Reshaping a nanobody against a histidine triad protein

The starting design was a 117-residue nanobody set against two helices and the C-terminal tail of a histidine triad (HIT) family protein from Agitococcus. All structures and outcomes described here were computed, and none was measured in an experiment.

Target sequence: MPTIFEKIIAGQAPCHKIAETNLALAFLDIRPLSKGHTLVIPKRHSLDLLAIEQHDLFAVMDLAQQVAKRQMTVLAADGITVWQHNRKAGGQDVFHFHTHVIPRWNGKKLNRPAPLATQQELAALAQLLQF

Starting nanobody: QVQLQESGGGLVQAGGSLRLSCKASGITLSSYPTTWYRQAPGKERELVALIITKGSTLTVDSVKGRFTISRDNVQNTVYLEMNNLKPEDTAVYYCNARKPGTYISYWGQGTQVTVSS

Predicted complex (target, then binder):
């Protein structure tokens, strides 16, 4: 069964793309913990950190680093949180490897629970962050 | 040669209004997402507002309802309308235009806004 991420990669579901490389894709989370909260995924399906092949893992983490640097400069973030969850017990909610890149500001809490962002906000942030 | 020129800053009393302008040459701002940033002395630069190529806008919470970003495509100018100004709005305001999907951006030299209490 394909996850929503396979559908996004195939162009069968929409996303707000930030960047795409040969092996990886970055796009905005629709329930952002902070403005600019981005997911980075391999284009080939891998379940989690235990299953992902080394070349895909490097490509995802390289793109995640570029996203983080972009968030620091473009959004003027004060810091970056990077999370990656494995299996249900580890907090994984989509069974396709994904890294969260979450910009942070001093004195500002993460949105918990994270409400659905508007399409206007996501479109604006994506156009600003794209590279 | 691409240039962005900010203007419209100055000294204003709290509760007052100013309109900042960012006039571009060498690029067409309707094709470039444009952002206002500000930086107060001793503080980190912060995002204030942005307008994308389609014209949709976003402002940060601290200025929401008080500041409005807009674009005049005929004048090739982006504006920041600032109302109900507060002393904490005191900063140098910078305009930035970013080429979509690239690392390329252009900065103006900044314009000072000073809000007295």
């Amino acid at each position: 069964m394909p996850t929503i991420f396979e559908k996004i990669i195939a162009g069968q579901a929409p996303c707000h793309k930030i960047a795409e490389t040969n092996l990886a894709l970055a796009f905005l989370d629709i329930r952002p913990l902070s403005k600019g909260h981005t997911l980075v995924i391999p284009k080939r399906h891998s379940l989690d950190l235990l299953a992902i092949e080394q070349h895909d893992l490097f490509a995802v983490m390289d793109l995640a680093q570029q996203v983080a640097k972009r968030q620091m400069t473009v959004l003027a973030a004060d810091g970056i949180t990077v999370w990656q969850h494995n299996r249900k017990a580890g907090g994984q909610d989509v069974f396709h490897f994904h890294t969260h890149v979450i910009p942070r500001w001093n004195g500002k809490k993460l949105n918990r629970p994270a409400p659905l962002a508007t399409q206007q906000e996501l479109a604006a942030l994506a156009q600003l962050l794209q590279f | 040669q691409v240039q962005l020129q900010e203007s419209g800053g100055g000294l204003v009393q709290a509760g007052g209004s100013l309109r900042l302008s960012c006039k571009a040459s060498g690029i067409t701002l309707s094709s470039y997402p444009t952002t206002w940033y500000r930086q107060a002395p001793g503080k980190e630069r912060e995002l204030v507002a942005l307008i994308i190529t389609k014209g949709s806008t976003l402002t940060v919470d601290s200025v929401k309802g008080r500041f409005t970003i807009s674009r005049d495509n005929v004048q090739n100018t982006v504006y920041l309308e600032m109302n109900n100004l507060k002393p904490e709005d005191t900063a140098v305001y910078y305009c930035n235009a970013r080429k979509p999907g690239t690392y390329i951006s252009y900065w103006g030299q900044g314009t000072q806004v000073t809000v007295s209490s």

Residues are numbered sequentially along each chain, without antibody numbering conventions. The nanobody's CDR2 lay along the target helix running from Gln120 to Leu128, where binder Thr53 hydrogen bonded to target Gln127 and binder Pro33, from CDR1, rested on the same glutamine. CDR3 and the framework met the other helix, from target Gln66 to Leu75, with framework Tyr37 and Arg45 hydrogen bonding to its backbone. This design served as the first lead.

The first design changed arginine 98 to leucine and glycine 101 to glutamine, both in CDR3. Our calculations indicated that the pair strongly disfavored complex formation. Arg98 had packed on target Val74, close to the like charge of target Arg70, while Gly101 only grazed target Gln130 and Phe131. Removing a charge repulsion is reasonable chemistry, but the variant could not be placed reliably on the target, so its contacts offered no explanation.

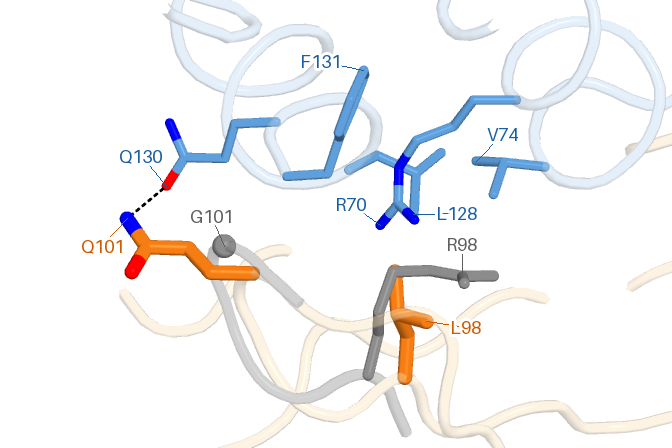
Arginine 98 to leucine and glycine 101 to glutamine near target Arg70, Val74, Gln130 and Phe131, with old side chains gray, new ones orange and target residues blue. In every panel, a dashed line is a polar contact in that particular model; some don't hold up in repeat predictions, and the text doesn't count them.

With tyrosine 103 changed to aspartate in CDR3, predicted binding came out stronger than for the current lead. The tyrosine had hydrogen bonded to target Gln66 and packed on Phe131. Aspartate gave these up for a salt bridge with target Arg70, and a negative charge probably suited a patch where that arginine and the binder's Arg98 lay close together. This design became the lead.

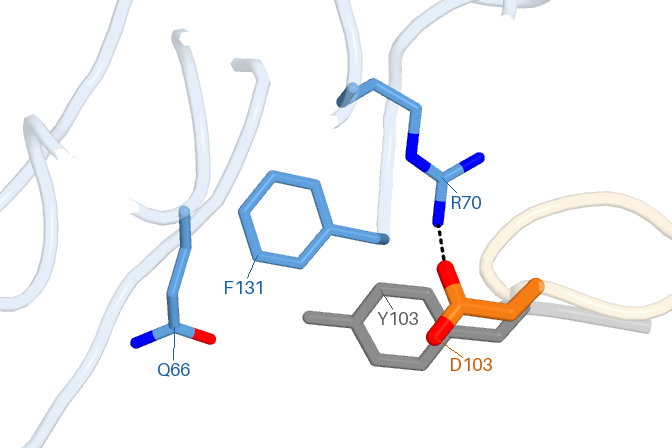
Tyrosine 103 to aspartate, with target Gln66, Arg70 and Phe131.

In comparison to the current lead, the binder carrying leucine 58 to histidine and arginine 98 to leucine showed a large loss of predicted affinity. Leu58, in CDR2, had packed on target Glu121, Ala124 and Leu125, a partly hydrophobic surface that a polar ring may fit less well. No dependable pose emerged, and the effect could not be separated from that of replacing Arg98 beside target Arg70.

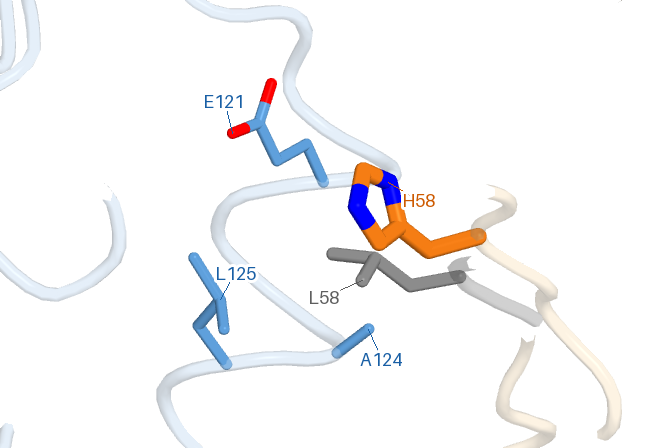
Leucine 58 to histidine, with target Glu121, Ala124 and Leu125.

Our calculations indicated that changing isoleucine 52 to tyrosine, in CDR2, weighed heavily against complex formation. The isoleucine had sat against target Ala124 and Gln127. The variant's placement was uncertain, but a plausible inference is that a large aromatic ring had no room so close to the helix.

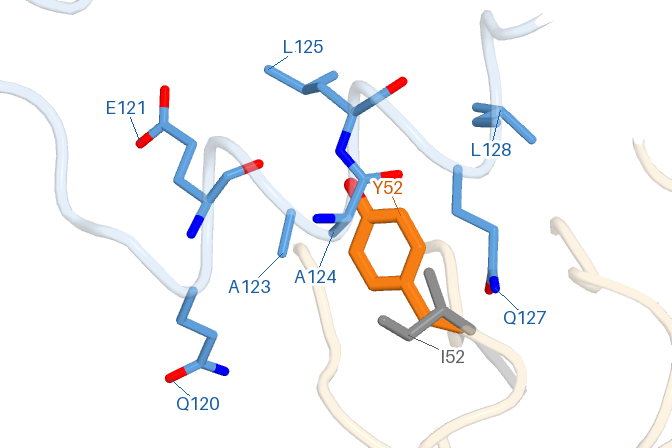
Isoleucine 52 to tyrosine, overlaid on the earlier design's pose, with target Ala124, Gln127 and neighboring residues.

With proline 33 changed to asparagine and threonine 102 to glutamine, modelled binding came out much weaker. Where the proline had simply packed on target Gln127, asparagine added hydrogen bonds to its side chain and backbone. However, binder Thr53 lost its backbone hydrogen bond and packing there, and Gln102 in CDR3 lacked the backbone bond that threonine had made to target Arg70. Binder Arg45 also let go of target Thr73. The new bonds apparently did not make up for the established ones.

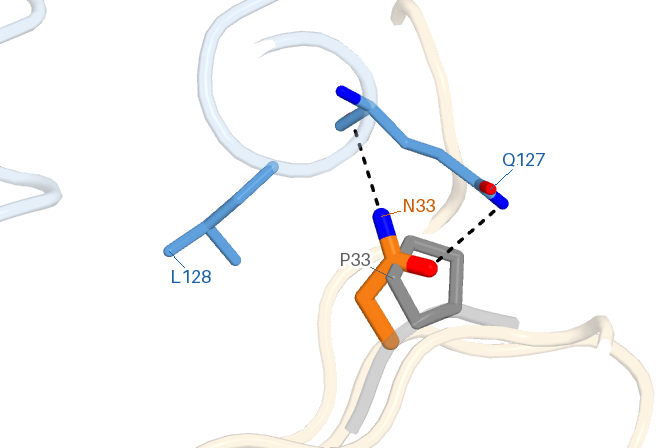
Proline 33 to asparagine, with target Gln127 and Leu128.

Relative to the current lead, the binder carrying proline 33 to leucine and threonine 53 to leucine showed a steep drop in expected affinity. Both original residues had held target Gln127, and the variant found no well-defined position on the target. Leucine has neither proline's rigid ring nor threonine's hydroxyl, and either absence could have mattered.

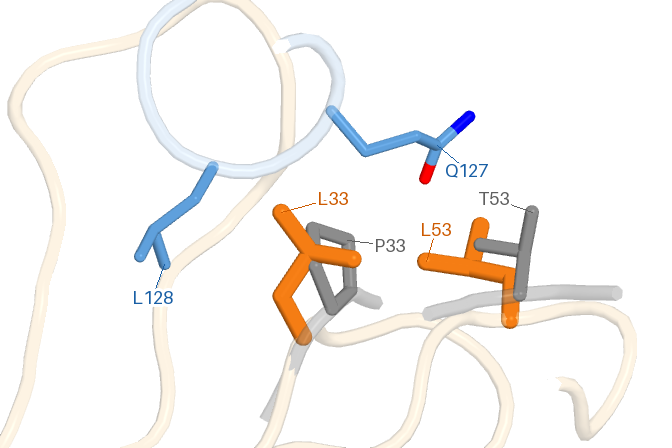
Proline 33 and threonine 53, each changed to leucine, with target Gln127 and Leu128.

The calculations indicated that leucine 50 to arginine, together with aspartate 103 to glutamate, strongly disfavored the complex. Leu50, in CDR2, had packed on target Ala124 and Leu128, and Asp103 had paired with target Arg70. Glutamate retains the negative charge, whereas arginine brings a charge to a hydrophobic patch, making it the likelier cause. Without a trustworthy pose or separate substitutions, that remained an inference.

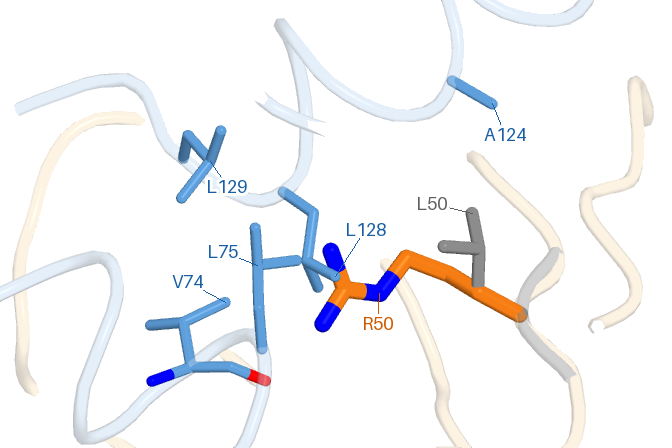
Leucine 50 to arginine, overlaid on the earlier design's pose, with target Val74, Leu75, Ala124, Leu128 and Leu129.

With serine 56 changed to arginine in CDR2 and glycine 101 to tyrosine, predicted binding came out weaker. Both small residues had scarcely reached the target. Arg56 now packed on target Gln120, and Tyr101 packed on and hydrogen bonded to target Gln130. These added contacts did not explain the decline, although replacing glycine may have restricted the shape of CDR3.

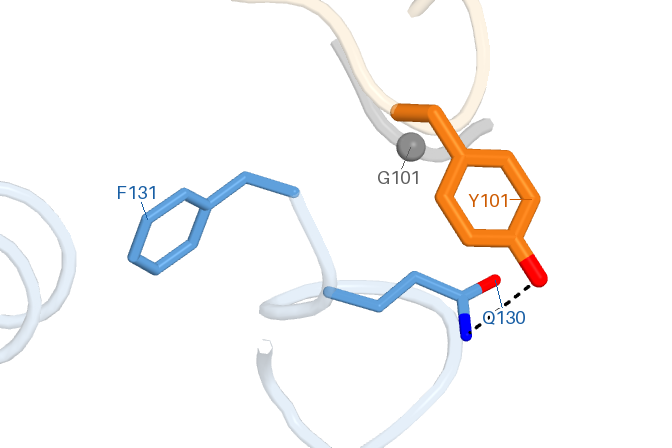
Glycine 101 to tyrosine, with target Gln130 and Phe131.

Compared with the current lead, the binder carrying isoleucine 52 to leucine and glycine 101 to serine showed a large loss of computed affinity. The packing on target Ala124 and Gln127 could no longer be assessed, because the complex was too uncertain. Both substitutions look mild, but leucine moves the side chain's branch point away from the backbone, and serine allows fewer backbone angles than glycine. Either might have upset the fit.

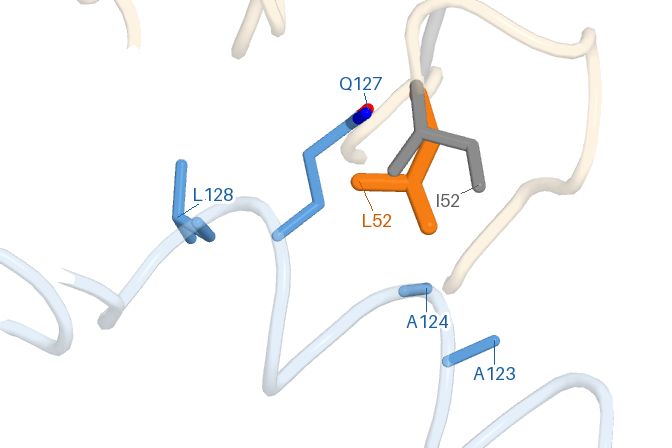
Isoleucine 52 to leucine, overlaid on the earlier design's pose, with target Ala123, Ala124, Gln127 and Leu128.

Our calculations indicated that serine 56 to glutamine, combined with proline 100 to valine in CDR3, favored complex formation. Gln56 packed on target Gln120, which serine had only brushed. Val100 packed on target Gln127 and Gln130, where proline had made just a glancing contact with the latter. Uncharged side chains seemed to fill out the interface here, though their individual shares were unknown. Both were carried forward with Asp103 in the new lead.

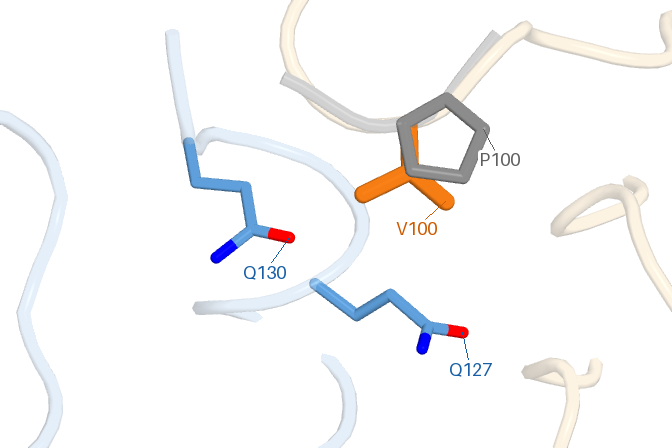
Proline 100 to valine, with target Gln127 and Gln130.

With aspartate 103 changed to glycine, predicted binding came out far weaker than for the current lead. The salt bridge to target Arg70 disappeared, and glycine hardly made contact with that residue. As the only substitution, it suggested that this position needed a side chain able to engage the arginine.

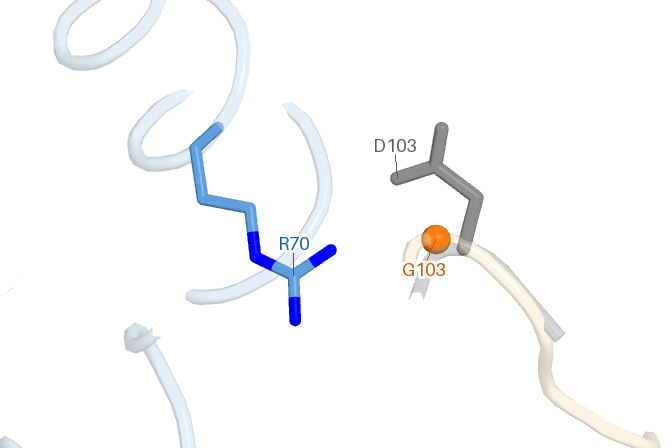
Aspartate 103 to glycine, with target Arg70.

In comparison to the current lead, the binder carrying proline 33 to serine and threonine 53 to tyrosine showed a sharp fall in modelled affinity. No reliable arrangement of the two proteins was found. Serine may have loosened CDR1, or tyrosine may have been too bulky to reproduce threonine's hydrogen bonds and packing on target Gln127.

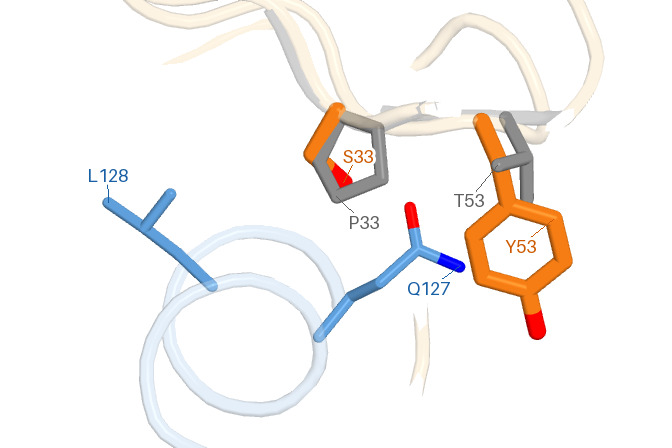
Proline 33 to serine and threonine 53 to tyrosine, overlaid on the earlier design's pose, with target Gln127 and Leu128.

The calculations indicated that isoleucine 52 to threonine, along with aspartate 103 to tryptophan, favored the complex. Threonine, compact and beta-branched like isoleucine, kept the packing on target Ala124 and Gln127. Tryptophan traded the salt bridge for packing on target Lys69, Arg70 and Phe131. A broad aromatic ring can lie against long basic side chains and interact favorably with their charges, which may have repaid that trade. Elsewhere, binder Arg98 regained packing on target Val74, and binder Leu50 lost it on target Leu128. Neither substitution could be credited alone, and both entered the new lead.

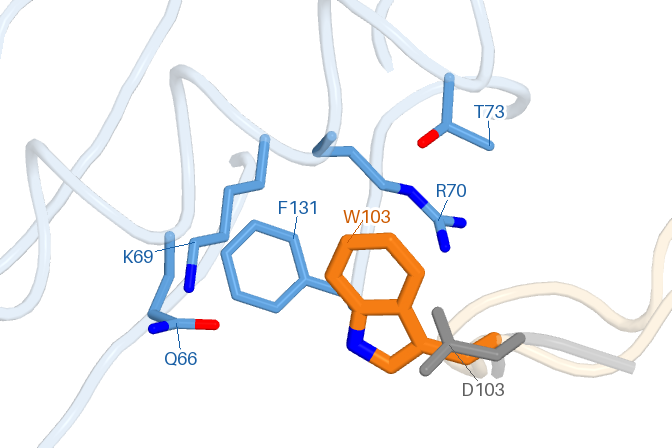
Aspartate 103 to tryptophan, with target Gln66, Lys69, Arg70, Thr73 and Phe131.

With tryptophan 103 changed to leucine, expected binding came out weaker. Leucine still packed on target Arg70 but no longer on Lys69 or Phe131. Hydrophobicity alone therefore seemed insufficient, and the reach of the tryptophan ring probably mattered.

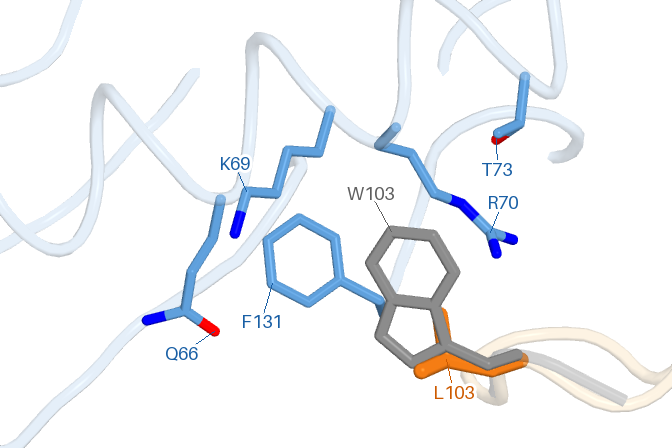
Tryptophan 103 to leucine, with target Lys69, Arg70, Phe131 and neighboring residues.

Relative to the current lead, the binder carrying threonine 53 to aspartate and glutamine 56 to histidine showed a large loss of predicted affinity. Asp53 preserved the hydrogen bonds to target Gln127 but lost the packing. His56 packed on target Gln120, which Gln56 touched only lightly in this lead. A charge with no evident partner, in place of threonine's methyl group, may have been costly, though histidine's role was unresolved.

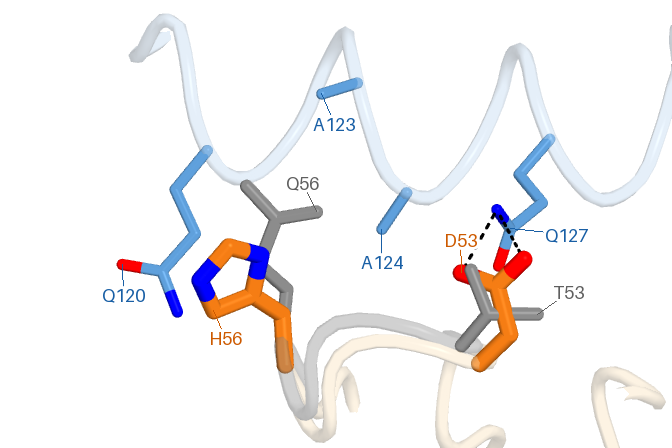
Threonine 53 to aspartate and glutamine 56 to histidine, with target Gln120, Ala123, Ala124 and Gln127.

Our calculations indicated that glutamine 56 to aspartate, paired with arginine 98 to leucine, strongly disfavored complex formation. Asp56 packed on target Gln120. Leu98 removed the like charge beside target Arg70, but packed on target Leu128 instead of Val74. Every design containing Leu98 had fared much worse, hinting that arginine's contribution outweighed its repulsion, although another substitution had always accompanied it.

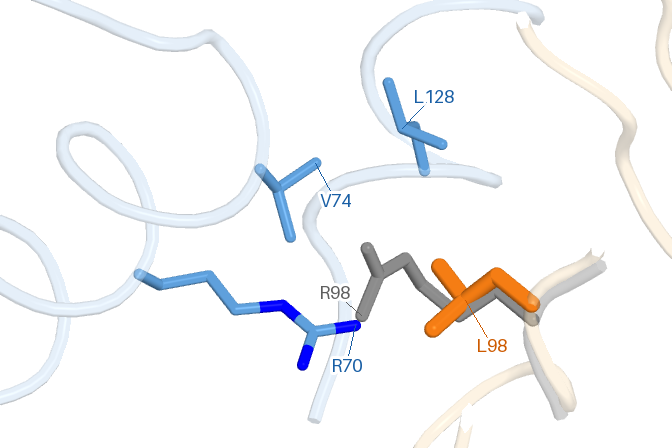
Arginine 98 to leucine, with target Arg70, Val74 and Leu128.

With threonine 53 changed to leucine, computed binding came out weaker than for the current lead. Leucine kept the backbone hydrogen bond and packing on target Gln127 but could not make the side-chain bond, and binder Val100 lost its packing on that glutamine. Taken with the aspartate variant, this suggested that threonine suited the site by offering a hydroxyl and nonpolar surface in a small volume.

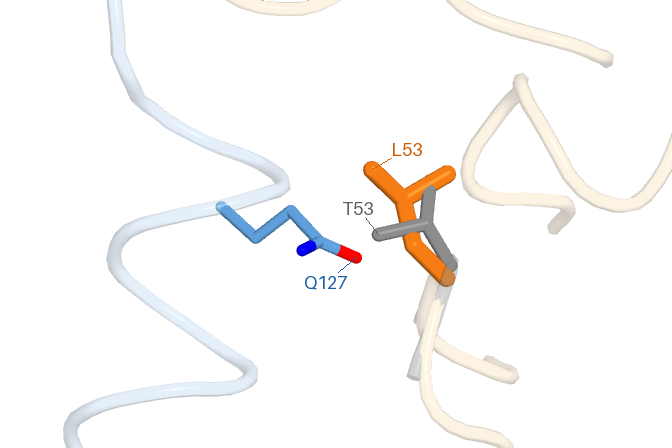
Threonine 53 to leucine, with target Gln127.

The best design overall carried isoleucine 52 to threonine, serine 56 to glutamine, proline 100 to valine and tyrosine 103 to tryptophan. It was predicted to bind far better than the starting nanobody, with a confidently modelled interface.

Final nanobody: QVQLQESGGGLVQAGGSLRLSCKASGITLSSYPTTWYRQAPGKERELVALITTKGQTLTVDSVKGRFTISRDNVQNTVYLEMNNLKPEDTAVYYCNARKVGTWISYWGQGTQVTVSS

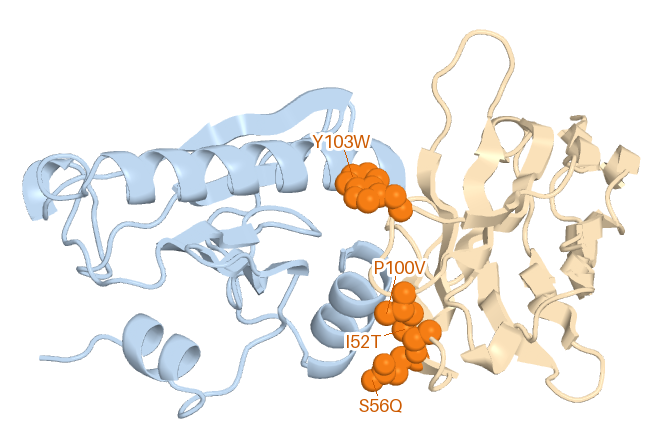
The final complex, with the target pale blue, the binder pale orange and side chains that differ from the start as orange spheres.

Against this target, the predictions favored a close fit around its Gln127, provided by binder Pro33, Thr52, Thr53 and Val100. They favored a compact beta-branched residue at binder position 52 and threonine's combination of hydrogen bonding and packing at 53. Leucines at 50 and 58 covered the same helix at target Ala124, Glu121 and Leu125. On the other helix, the predictions favored engaging target Arg70 from binder position 103, through aspartate's charge or, in the best design, tryptophan's broad ring, with a backbone hydrogen bond from binder Thr102 alongside. The framework contributed too, with Tyr37 bonding to the backbone of target Val74, Leu47 packing on target Leu75 and Asp61 forming a salt bridge with target Lys108.

The clearest substitutions to avoid were tyrosine at binder position 52, leucine at 53, and glycine or leucine at 103. Designs replacing binder Pro33, Leu50, Leu58, Arg98, Gly101 or Thr102 also fared worse, though only paired substitutions were tried there. Overall, the predictions favored added contact where it left the hold on target Gln127 and Arg70 intact, and extra contacts alone did not guarantee a gain.